# Antibody Mutations at the Surface of a Mannose-6-Phosphate Isomerase Domain Protein

The target was a mannose-6-phosphate isomerase type II C-terminal domain-containing protein from Chloroflexota.

Target sequence: MAKKPESTTEIKFESATKKKRVERPWGSYEVLTSGPGFQTKRLTVKAEKRLSLQWHRHRDETWVVARGTAQVTVDEDQHTLGRGQAMHVPRNVHHRIENISSVEPLEIIEVQTGDYLGEDDIVRVEDDFGRADSE

Starting antibody Fv, with heavy (HC) and light (LC) chains each numbered sequentially: VH: EVQLVESGGGLVQPGGSLRLSCAASGFTFSKALMNWVRQAPGKGLEWVGQILTEDAGYTTHYAESVKGRFTISRDDSKNSLYLQMNSLKTEDTAVYYCAREGPSPPTDLYWGQGTTVTVSS VL: DIVMTQTPLSLSVTPGQPASISCKSSQSHKYKYSVDLLNWVLQKPGQSPQRLIYEASKRDSGVPDRFSGSGSGTDFTLKISRVEAEDVGVYYCMQEGDDYTFGQGTKLEIK

Here is the predicted structure of the unmutated complex.
């Protein structure tokens, strides 16, 4: 029963009540809304922290910086993104988000689209926190 | 132990219909992307189509050769994958395999034993 | 429409000798991927297909080290350093990512 979302022809919006925040070594995320083939998250990245260099087999991501400044890696390229700037990340492409500020948190709105949106669809290539695949 | 068991193959006349089933066990079926692949006698492997998970709205994709005639469905409560084949042609004669693609890298790829469909007058 | 072209389509090899199979894609993916999603699959006589190589060069569990994959982008190669009798069958490359596309197959026989 529990896996099918209530279906409409439009985007399903969730309650204004916040969903549980999920803590990570680099900060936290929370799911804002979801529907068939998409999910939106708020990522909060602590000062001077970065996510793993990673890729996903079954989803694309689009990042929009809502607060702070991000240095992002997509494949071999690096970009600096300020408030309101965005980056699209295709599936099967190495990517990383870094908060380069020593004092301010970074907040990113991430839209995930794809074939499978589970948290286990991740390969960590490099990780400051020891979560990368063995080599 | 991952197991995929296809059934429902048989002899059918051109223009007829047949429904194949694939019973799955040994993994979380609802998180797997499921595929149908076929192999005509003496020929190579041909991808037929795929059905995605509930999270992706059970979206389906089909090879051009079967589009409009074949329908893939799944029942996650029964760990079962289905292939409804309509308007069958002699060219559809093949062994049909279900194949599981795991959700996370390195993607596991498992094949069933196959079920034979013969489309002949 | 991605087409995967294998060469040769048939190989006859003396046991103990090497074998090499080429697989070429007609085009790359919509985006440049950081990983090559190319698989090599073996179908032994009377059996279901089984994967040998994933991500172009990584051996699947239990696959002997005489099998190796290489290549990137649109050009890939499977090598068998010393062919054994148990290696007979049809070898397929399969590209995943955007779509799932098989090559035509290469039949390997012992002479």
């Amino acid at each position: 029963m529990a896996k099918k979302p209530e279906s409409t022809t439009e985007i399903k919006f969730e309650s204004a009540t916040k969903k549980k925040r999920v803590e990570r070594p680099w900060g936290s995320y929370e799911v804002l809304t979801s529907g068939p083939g998409f999910q939106t998250k708020r990522l909060t990245v602590k000062a001077e922290k970065r996510l793993s260099l990673q890729w996903h087999r079954h989803r694309d991501e689009t990042w929009v910086v809502a607060r702070g400044t991000a240095q992002v890696t997509v494949d071999e390229d690096q970009h600096t993104l300020g408030r309101g700037q965005a980056m699209h990340v295709p599936r099967n492409v190495h990517h990383r988000i870094e908060n380069i500020s020593s004092v301010e948190p970074l907040e990113i709105i991430e839209v995930q689209t794809g074939d499978y949106l589970g948290e286990d669809d991740i390969v960590r290539v490099e990780d400051d926190f020891g979560r990368a695949d063995s080599e | 132990e991952v197991q995929l068991v296809e059934s429902g193959g048989g002899l059918v006349q051109p223009g007829g219909s047949l429904r194949l089933s694939c019973a799955a066990s040994g993994f979380t079926f609802s998180k797997a992307l499921m595929n149908w692949v076929r192999q005509a006698p003496g020929k190579g492997l041909e991808w037929v189509g795929q059905i995605l998970t509930e999270d992706a709205g059970y979206t389906t994709h089909y090879a051009e050769s079967v589009k409009g005639r074949f329908t893939i469905s799944r029942d996650d409560s029964k760990n079962s994958l289905y292939l409804q084949m309509n308007s069958l042609k002699t060219e559809d004669t093949a062994v049909y395999y279900c194949a599981r693609e795991g959700p996370s890298p390195p993607t596991d790829l498992y094949w069933g034993q196959g079920t034979t469909v013969t489309v002949s007058s | 429409d991605i087409v995967m072209t294998q060469t040769p389509l048939s190989l006859s090899v003396t046991p103990g000798q090497p074998a090499s199979i080429s697989c070429k894609s007609s085009q790359s993916h919509k985006y440049k991927y950081s990983v090559d999603l190319l698989n090599w699959v073996l179908q032994k006589p009377g059996q279901s297909p089984q994967r040998l190589i994933y991500e172009a060069s990584k051996r699947d569990s239990g696959v002997p080290d005489r099998f190796s994959g290489s290549g990137s982008g649109t050009d890939f190669t499977l090598k068998i350093s010393r062919v054994e009798a148990e290696d007979v069958g049809v070898y397929y490359c399969m590209q995943e990512g955007d779509d799932y596309t098989f090559g035509q197959g290469t039949k390997l026989e012992i002479k």

All structures and outcomes described here came from model predictions, and none from experiment.

## CDR-H3 and CDR-L1

The first design carried HC L52R/P105S and LC Y33N. In the starting template, HC Leu52 lay against target Asp115, HC Pro105 against target Trp55, Arg57, Asp121 and Val123, and LC Tyr33 against target Asn92. Predicted affinity fell. HC Arg52 formed a salt bridge with target Asp115, and LC Asn33 hydrogen-bonded to target Asp75 and His94, but the antibody shifted, HC Ser105 only grazed target Arg57, and LC Ser34 lost its hydrogen bonds. These losses probably outweighed the gains.

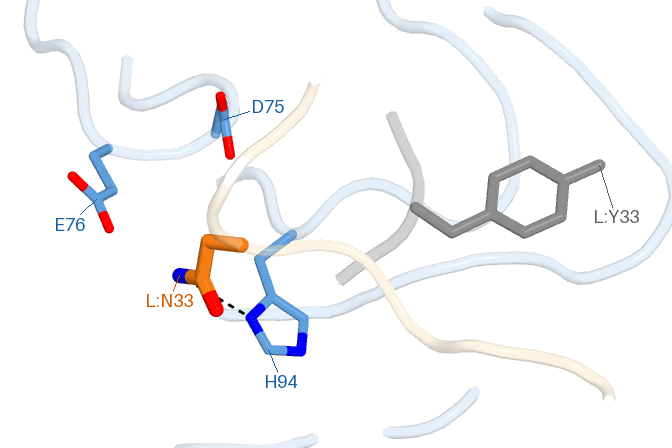
LC Y33N near target Asp75 and His94, with the old binder overlaid on the new pose (old side chain gray, new orange, target blue). Throughout, dashed lines are the polar contacts of just the one model drawn; a bond that most other predictions lack is treated as absent in the text.

HC E101P/S104N with LC L37S altered a glutamate at the edge of target Arg57 and His58, a serine against target Asp120, and a leucine against target Arg57 and Asn92. The design ranked far lower. No reliable complex was predicted, leaving the cause unresolved.

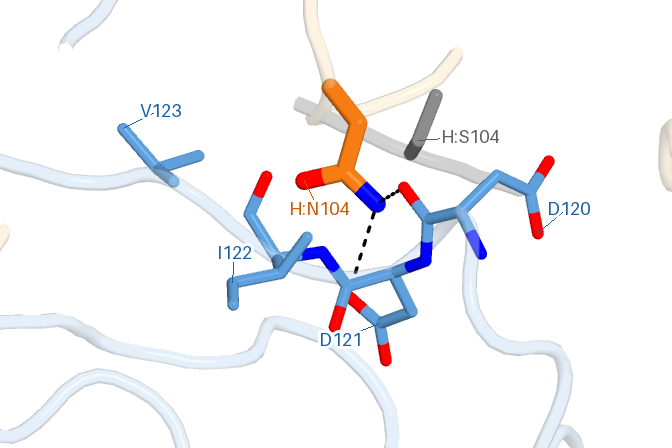
HC S104N beside target Asp120, Asp121 and Val123.

HC S30E/K31F/P105M with LC Y33H again replaced the proline on target Trp55 and the tyrosine on target Asn92; HC Ser30 had no stable partner, and HC Lys31 brushed target Tyr116. Computed binding went down sharply, and the antibody could not be placed with confidence. Losing the rigid proline ring may have contributed.

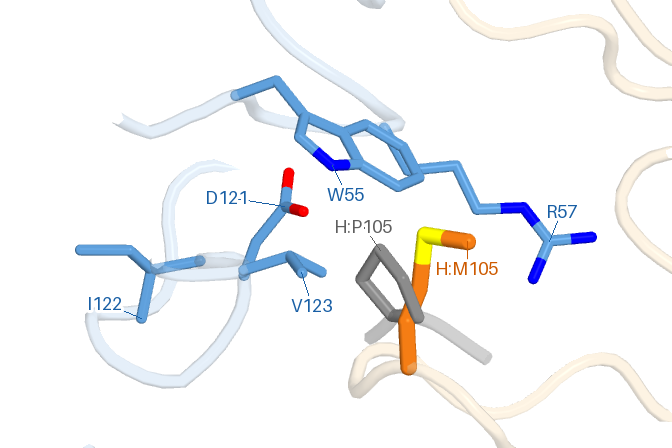
HC P105M among target Trp55, Arg57, Asp121 and Val123.

Next came HC G57I/G102Y/S104T with LC S34D. The glycines had skimmed target Pro36 and His58, respectively, HC Ser104 had met target Asp120, and LC Ser34 had hydrogen-bonded to target Asp75, Asn92 and His94. Predicted affinity fell steeply, with no dependable binding geometry. Crowding at the glycine sites and repulsion between LC Asp34 and target Asp75 were both plausible causes.

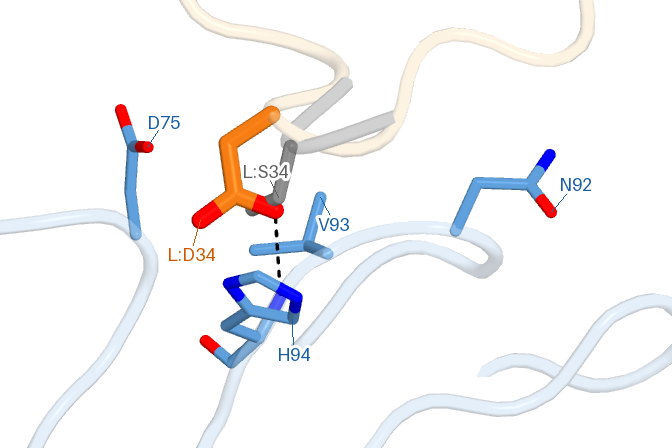
LC S34D with target Asp75, Asn92 and His94.

HC S30Q/D55H/E101Y with LC S34M changed the same LC serine, along with HC Asp55, which bonded to target Gly37 backbone to backbone; the other two sites made little or no contact. This design ranked lower. HC His55 kept that bond, but HC Tyr101 had no lasting partner, and LC Met34 rested on target Asn92 and Val93 without the serine's hydrogen bonds, perhaps an uncompensated loss.

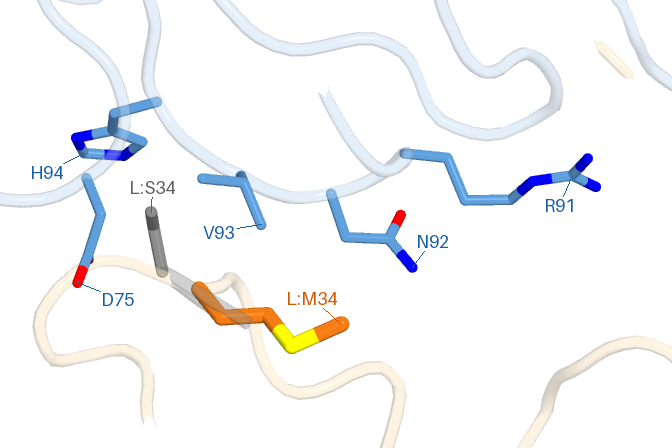
LC S34M near target Asp75, Asn92, Val93 and His94.

## The heavy chain at target Asp115 and Tyr116

HC L52R/T107D with LC Y31S/Y33L replaced the leucine on target Asp115, a threonine grazing target His58, and the tyrosines on target Pro90 and Asn92. Computed binding was essentially unchanged. HC Arg52 paired with target Asp115 and HC Asp107 hydrogen-bonded to target His58, while both new LC residues made little or no contact. Polar gains may have balanced the lost aromatic packing, and the template was kept.

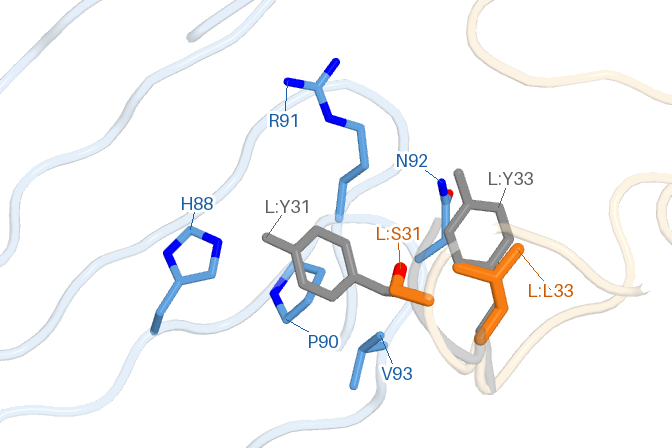
LC Y31S/Y33L beside target Pro90, Arg91 and Asn92.

In HC K31R/E54N with LC V35I/E96V, the outgoing lysine had brushed target Tyr116, HC Glu54 had been free, the valine had touched target Trp55 and Asn92, and LC Glu96 had formed a salt bridge with target Arg57. Predicted affinity fell. HC Arg31 engaged target Tyr116 and Asp120, and LC Ile35 reached target His94, but LC Val96 could not pair with the target arginine's charge, which was possibly the larger effect.

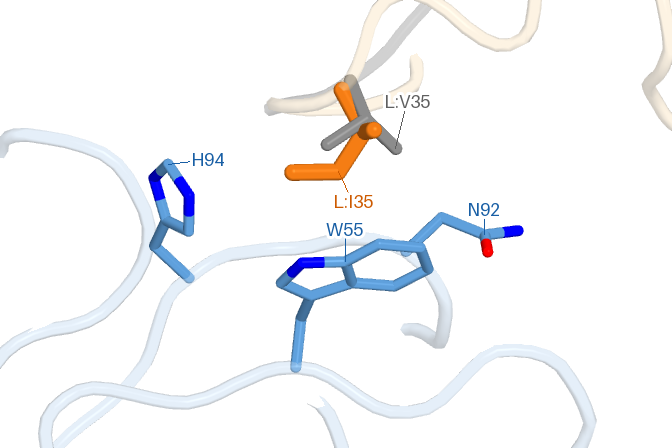
LC V35I with target Trp55, Asn92 and His94.

HC L52R/P106E/L109G changed the leucine on target Asp115 and two CDR-H3 residues without stable target contacts. The design ranked far higher and became the template. HC Arg52 lay against target Asp115, HC Lys31 gained a salt bridge to target Asp120, and HC Thr53 and Asp55 settled against target Tyr116. However, HC Glu106 approached the like-charged target Glu135, and HC Pro105 lost some packing. Because HC L52R had also appeared in designs that did not improve, a change in CDR-H3 conformation may have helped, although no mutation could be credited alone.

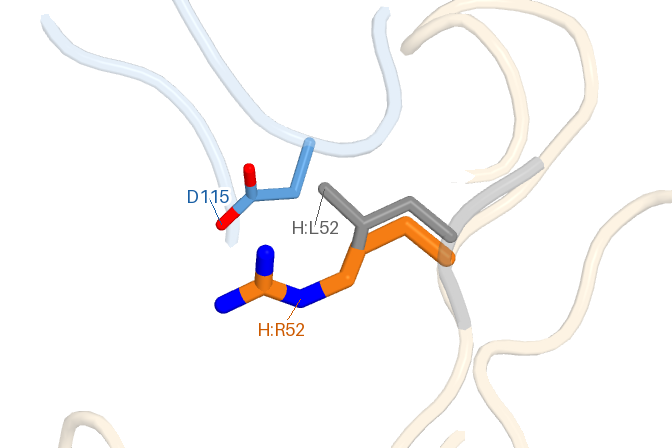
HC L52R beside target Asp115.

On this template, HC D55L/D108W was combined with LC Y33L. HC Asp55 had bonded to the backbone of target Gly37 and Leu117, HC Asp108 had paired with target Arg57, and LC Tyr33 had skimmed target Asn92 and Val93. Computed binding went down markedly. HC Leu55 only grazed target Gly118, HC Trp108 found no partner, and the HC Lys31 salt bridge disappeared. Hydrophobic side chains apparently could not sustain this polar network.

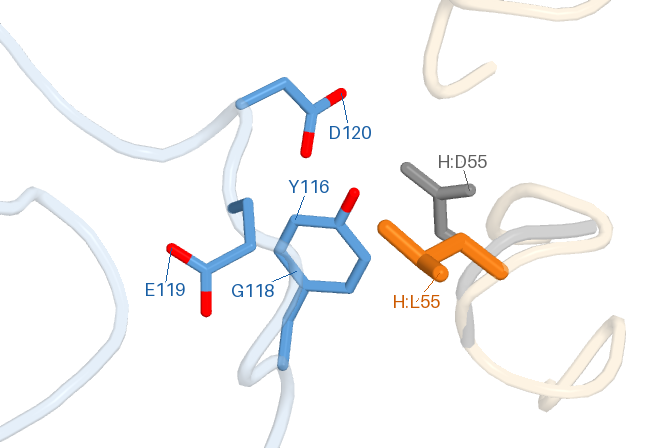
HC D55L near target Tyr116, Gly118 and Asp120, with the old binder overlaid on the new pose.

## Around target Trp55, Arg57 and the Asn92 loop

HC P105Y/E106S with LC K32W removed the proline on target Trp55 and Arg57, the glutamate near target Glu135, and a lysine that by then lacked a steady contact. A large fall in predicted affinity followed. Neither new HC residue held the target, and LC Trp32 merely brushed target Asn92. Any relief of charge repulsion seemed too small to repay the lost proline packing.

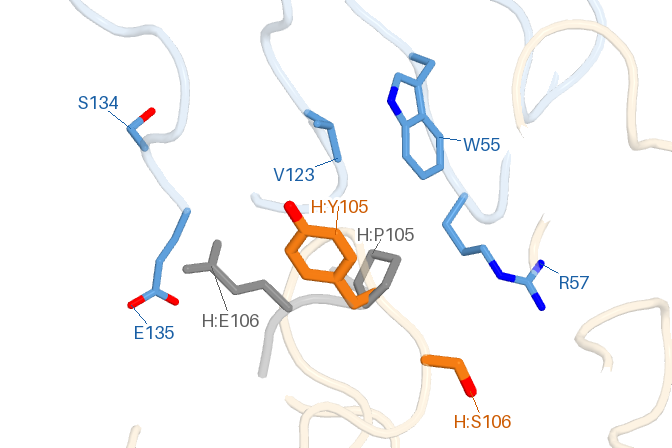
HC P105Y/E106S with target Trp55, Arg57 and Glu135.

HC P105S with LC Y33E/S34E/V35A replaced that proline and a CDR-L1 stretch that touched target Trp55 and bonded to the backbone of target Asn92 and His94. The design ranked far lower and yielded no trustworthy complex. Smaller side chains may have uncovered target Trp55, while the glutamates may have repelled target Asp75.

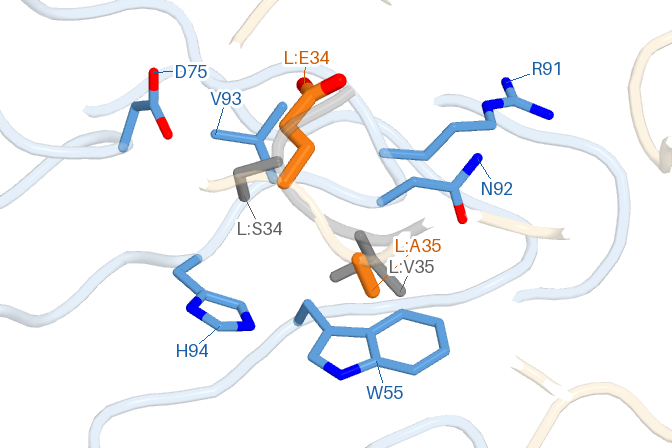
LC S34E/V35A near target Trp55, Asp75 and Asn92, with the variant overlaid on the template's pose.

HC L33P/D55S with LC S34G changed a leucine against target His58 and Asp115, the aspartate bonded to target Gly37 and Leu117, and the serine bonded to target His94. Computed binding dropped steeply. Without a reliable pose, contacts offered no explanation, although proline and glycine can both alter loop shape.

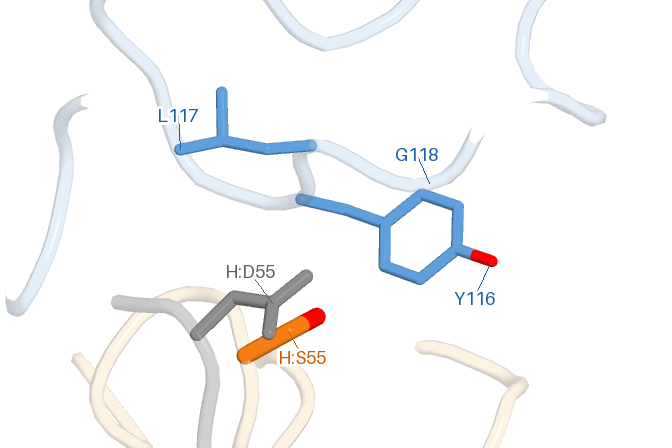
HC D55S near target Tyr116 and Leu117, with the variant overlaid on the template's pose.

HC D108T with LC K32M/E96S replaced the uncontacted lysine and both acids that formed salt bridges with target Arg57. Predicted affinity fell sharply. LC Met32 grazed target Val93, while target Arg57 received a backbone hydrogen bond from LC Ser96 and a salt bridge from HC Glu101. This arrangement was probably a poor substitute for the original carboxylates.

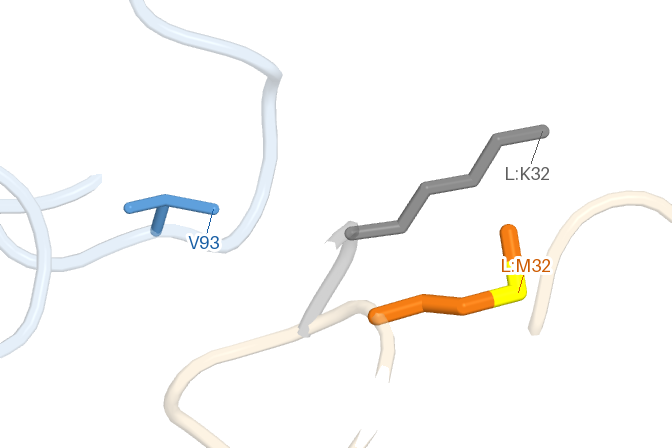
LC K32M beside target Val93.

LC H29R/Y33N/S34Y/G97N altered two residues without steady contacts, the tyrosine skimming target Asn92 and Val93, and the serine bonded to target His94. Predicted affinity rose, and the mutations were carried forward. LC Asn33 bonded through its backbone to target Asp75 and His94, LC Tyr34 covered target Asn92 and Val93, and HC Arg52 gained a salt bridge to target Asp115. LC Arg29 and Asn97 made little or no contact. LC Asn33 may have taken over the serine's hydrogen bonding, freeing its neighbour to pack, though the pair was never tested alone.

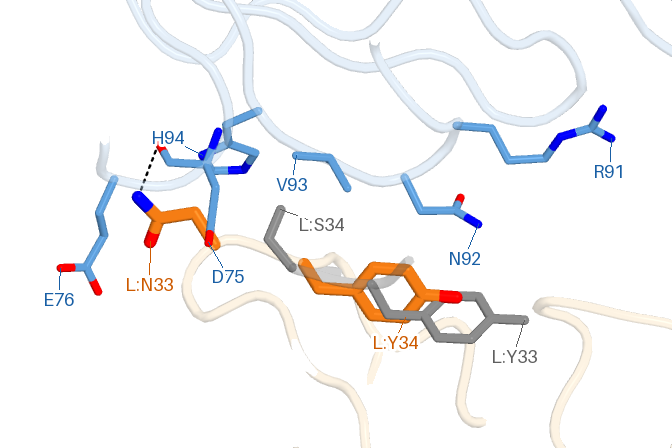
LC Y33N/S34Y with target Asp75, Asn92, Val93 and His94, with the old binder overlaid on the new pose.

## The interface as a whole

The best design combined HC L52R/P106E/L109G with LC H29R/Y33N/S34Y/G97N. It ranked far higher than the start and had a confidently predicted interface.

Final sequence: VH: EVQLVESGGGLVQPGGSLRLSCAASGFTFSKALMNWVRQAPGKGLEWVGQIRTEDAGYTTHYAESVKGRFTISRDDSKNSLYLQMNSLKTEDTAVYYCAREGPSPETDGYWGQGTTVTVSS VL: DIVMTQTPLSLSVTPGQPASISCKSSQSRKYKNYVDLLNWVLQKPGQSPQRLIYEASKRDSGVPDRFSGSGSGTDFTLKISRVEAEDVGVYYCMQENDDYTFGQGTKLEIK

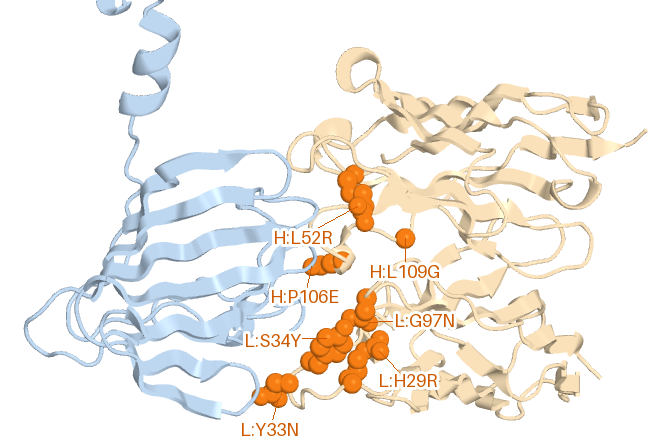
The final complex, with the target pale blue, the binder pale orange and side chains that differ from the start as orange spheres.

The predictions favored acids at HC 108 and LC 96 around target Arg57, with proline at HC 105 and valine at LC 35 against target Trp55. Along the target loop from Asp115 to Asp120, they favored basic residues at HC 31 and 52 and a hydrogen-bonding aspartate at HC 55. Near target Asp75 and His94, they favored retaining CDR-L1 hydrogen bonds, best achieved with LC Asn33 beside an aromatic LC Tyr34. Although mutations were always tested in groups, the predictions argued against replacing HC Pro105, Asp55 or Glu101, removing the acidic partners of target Arg57, or placing an acid at LC 34.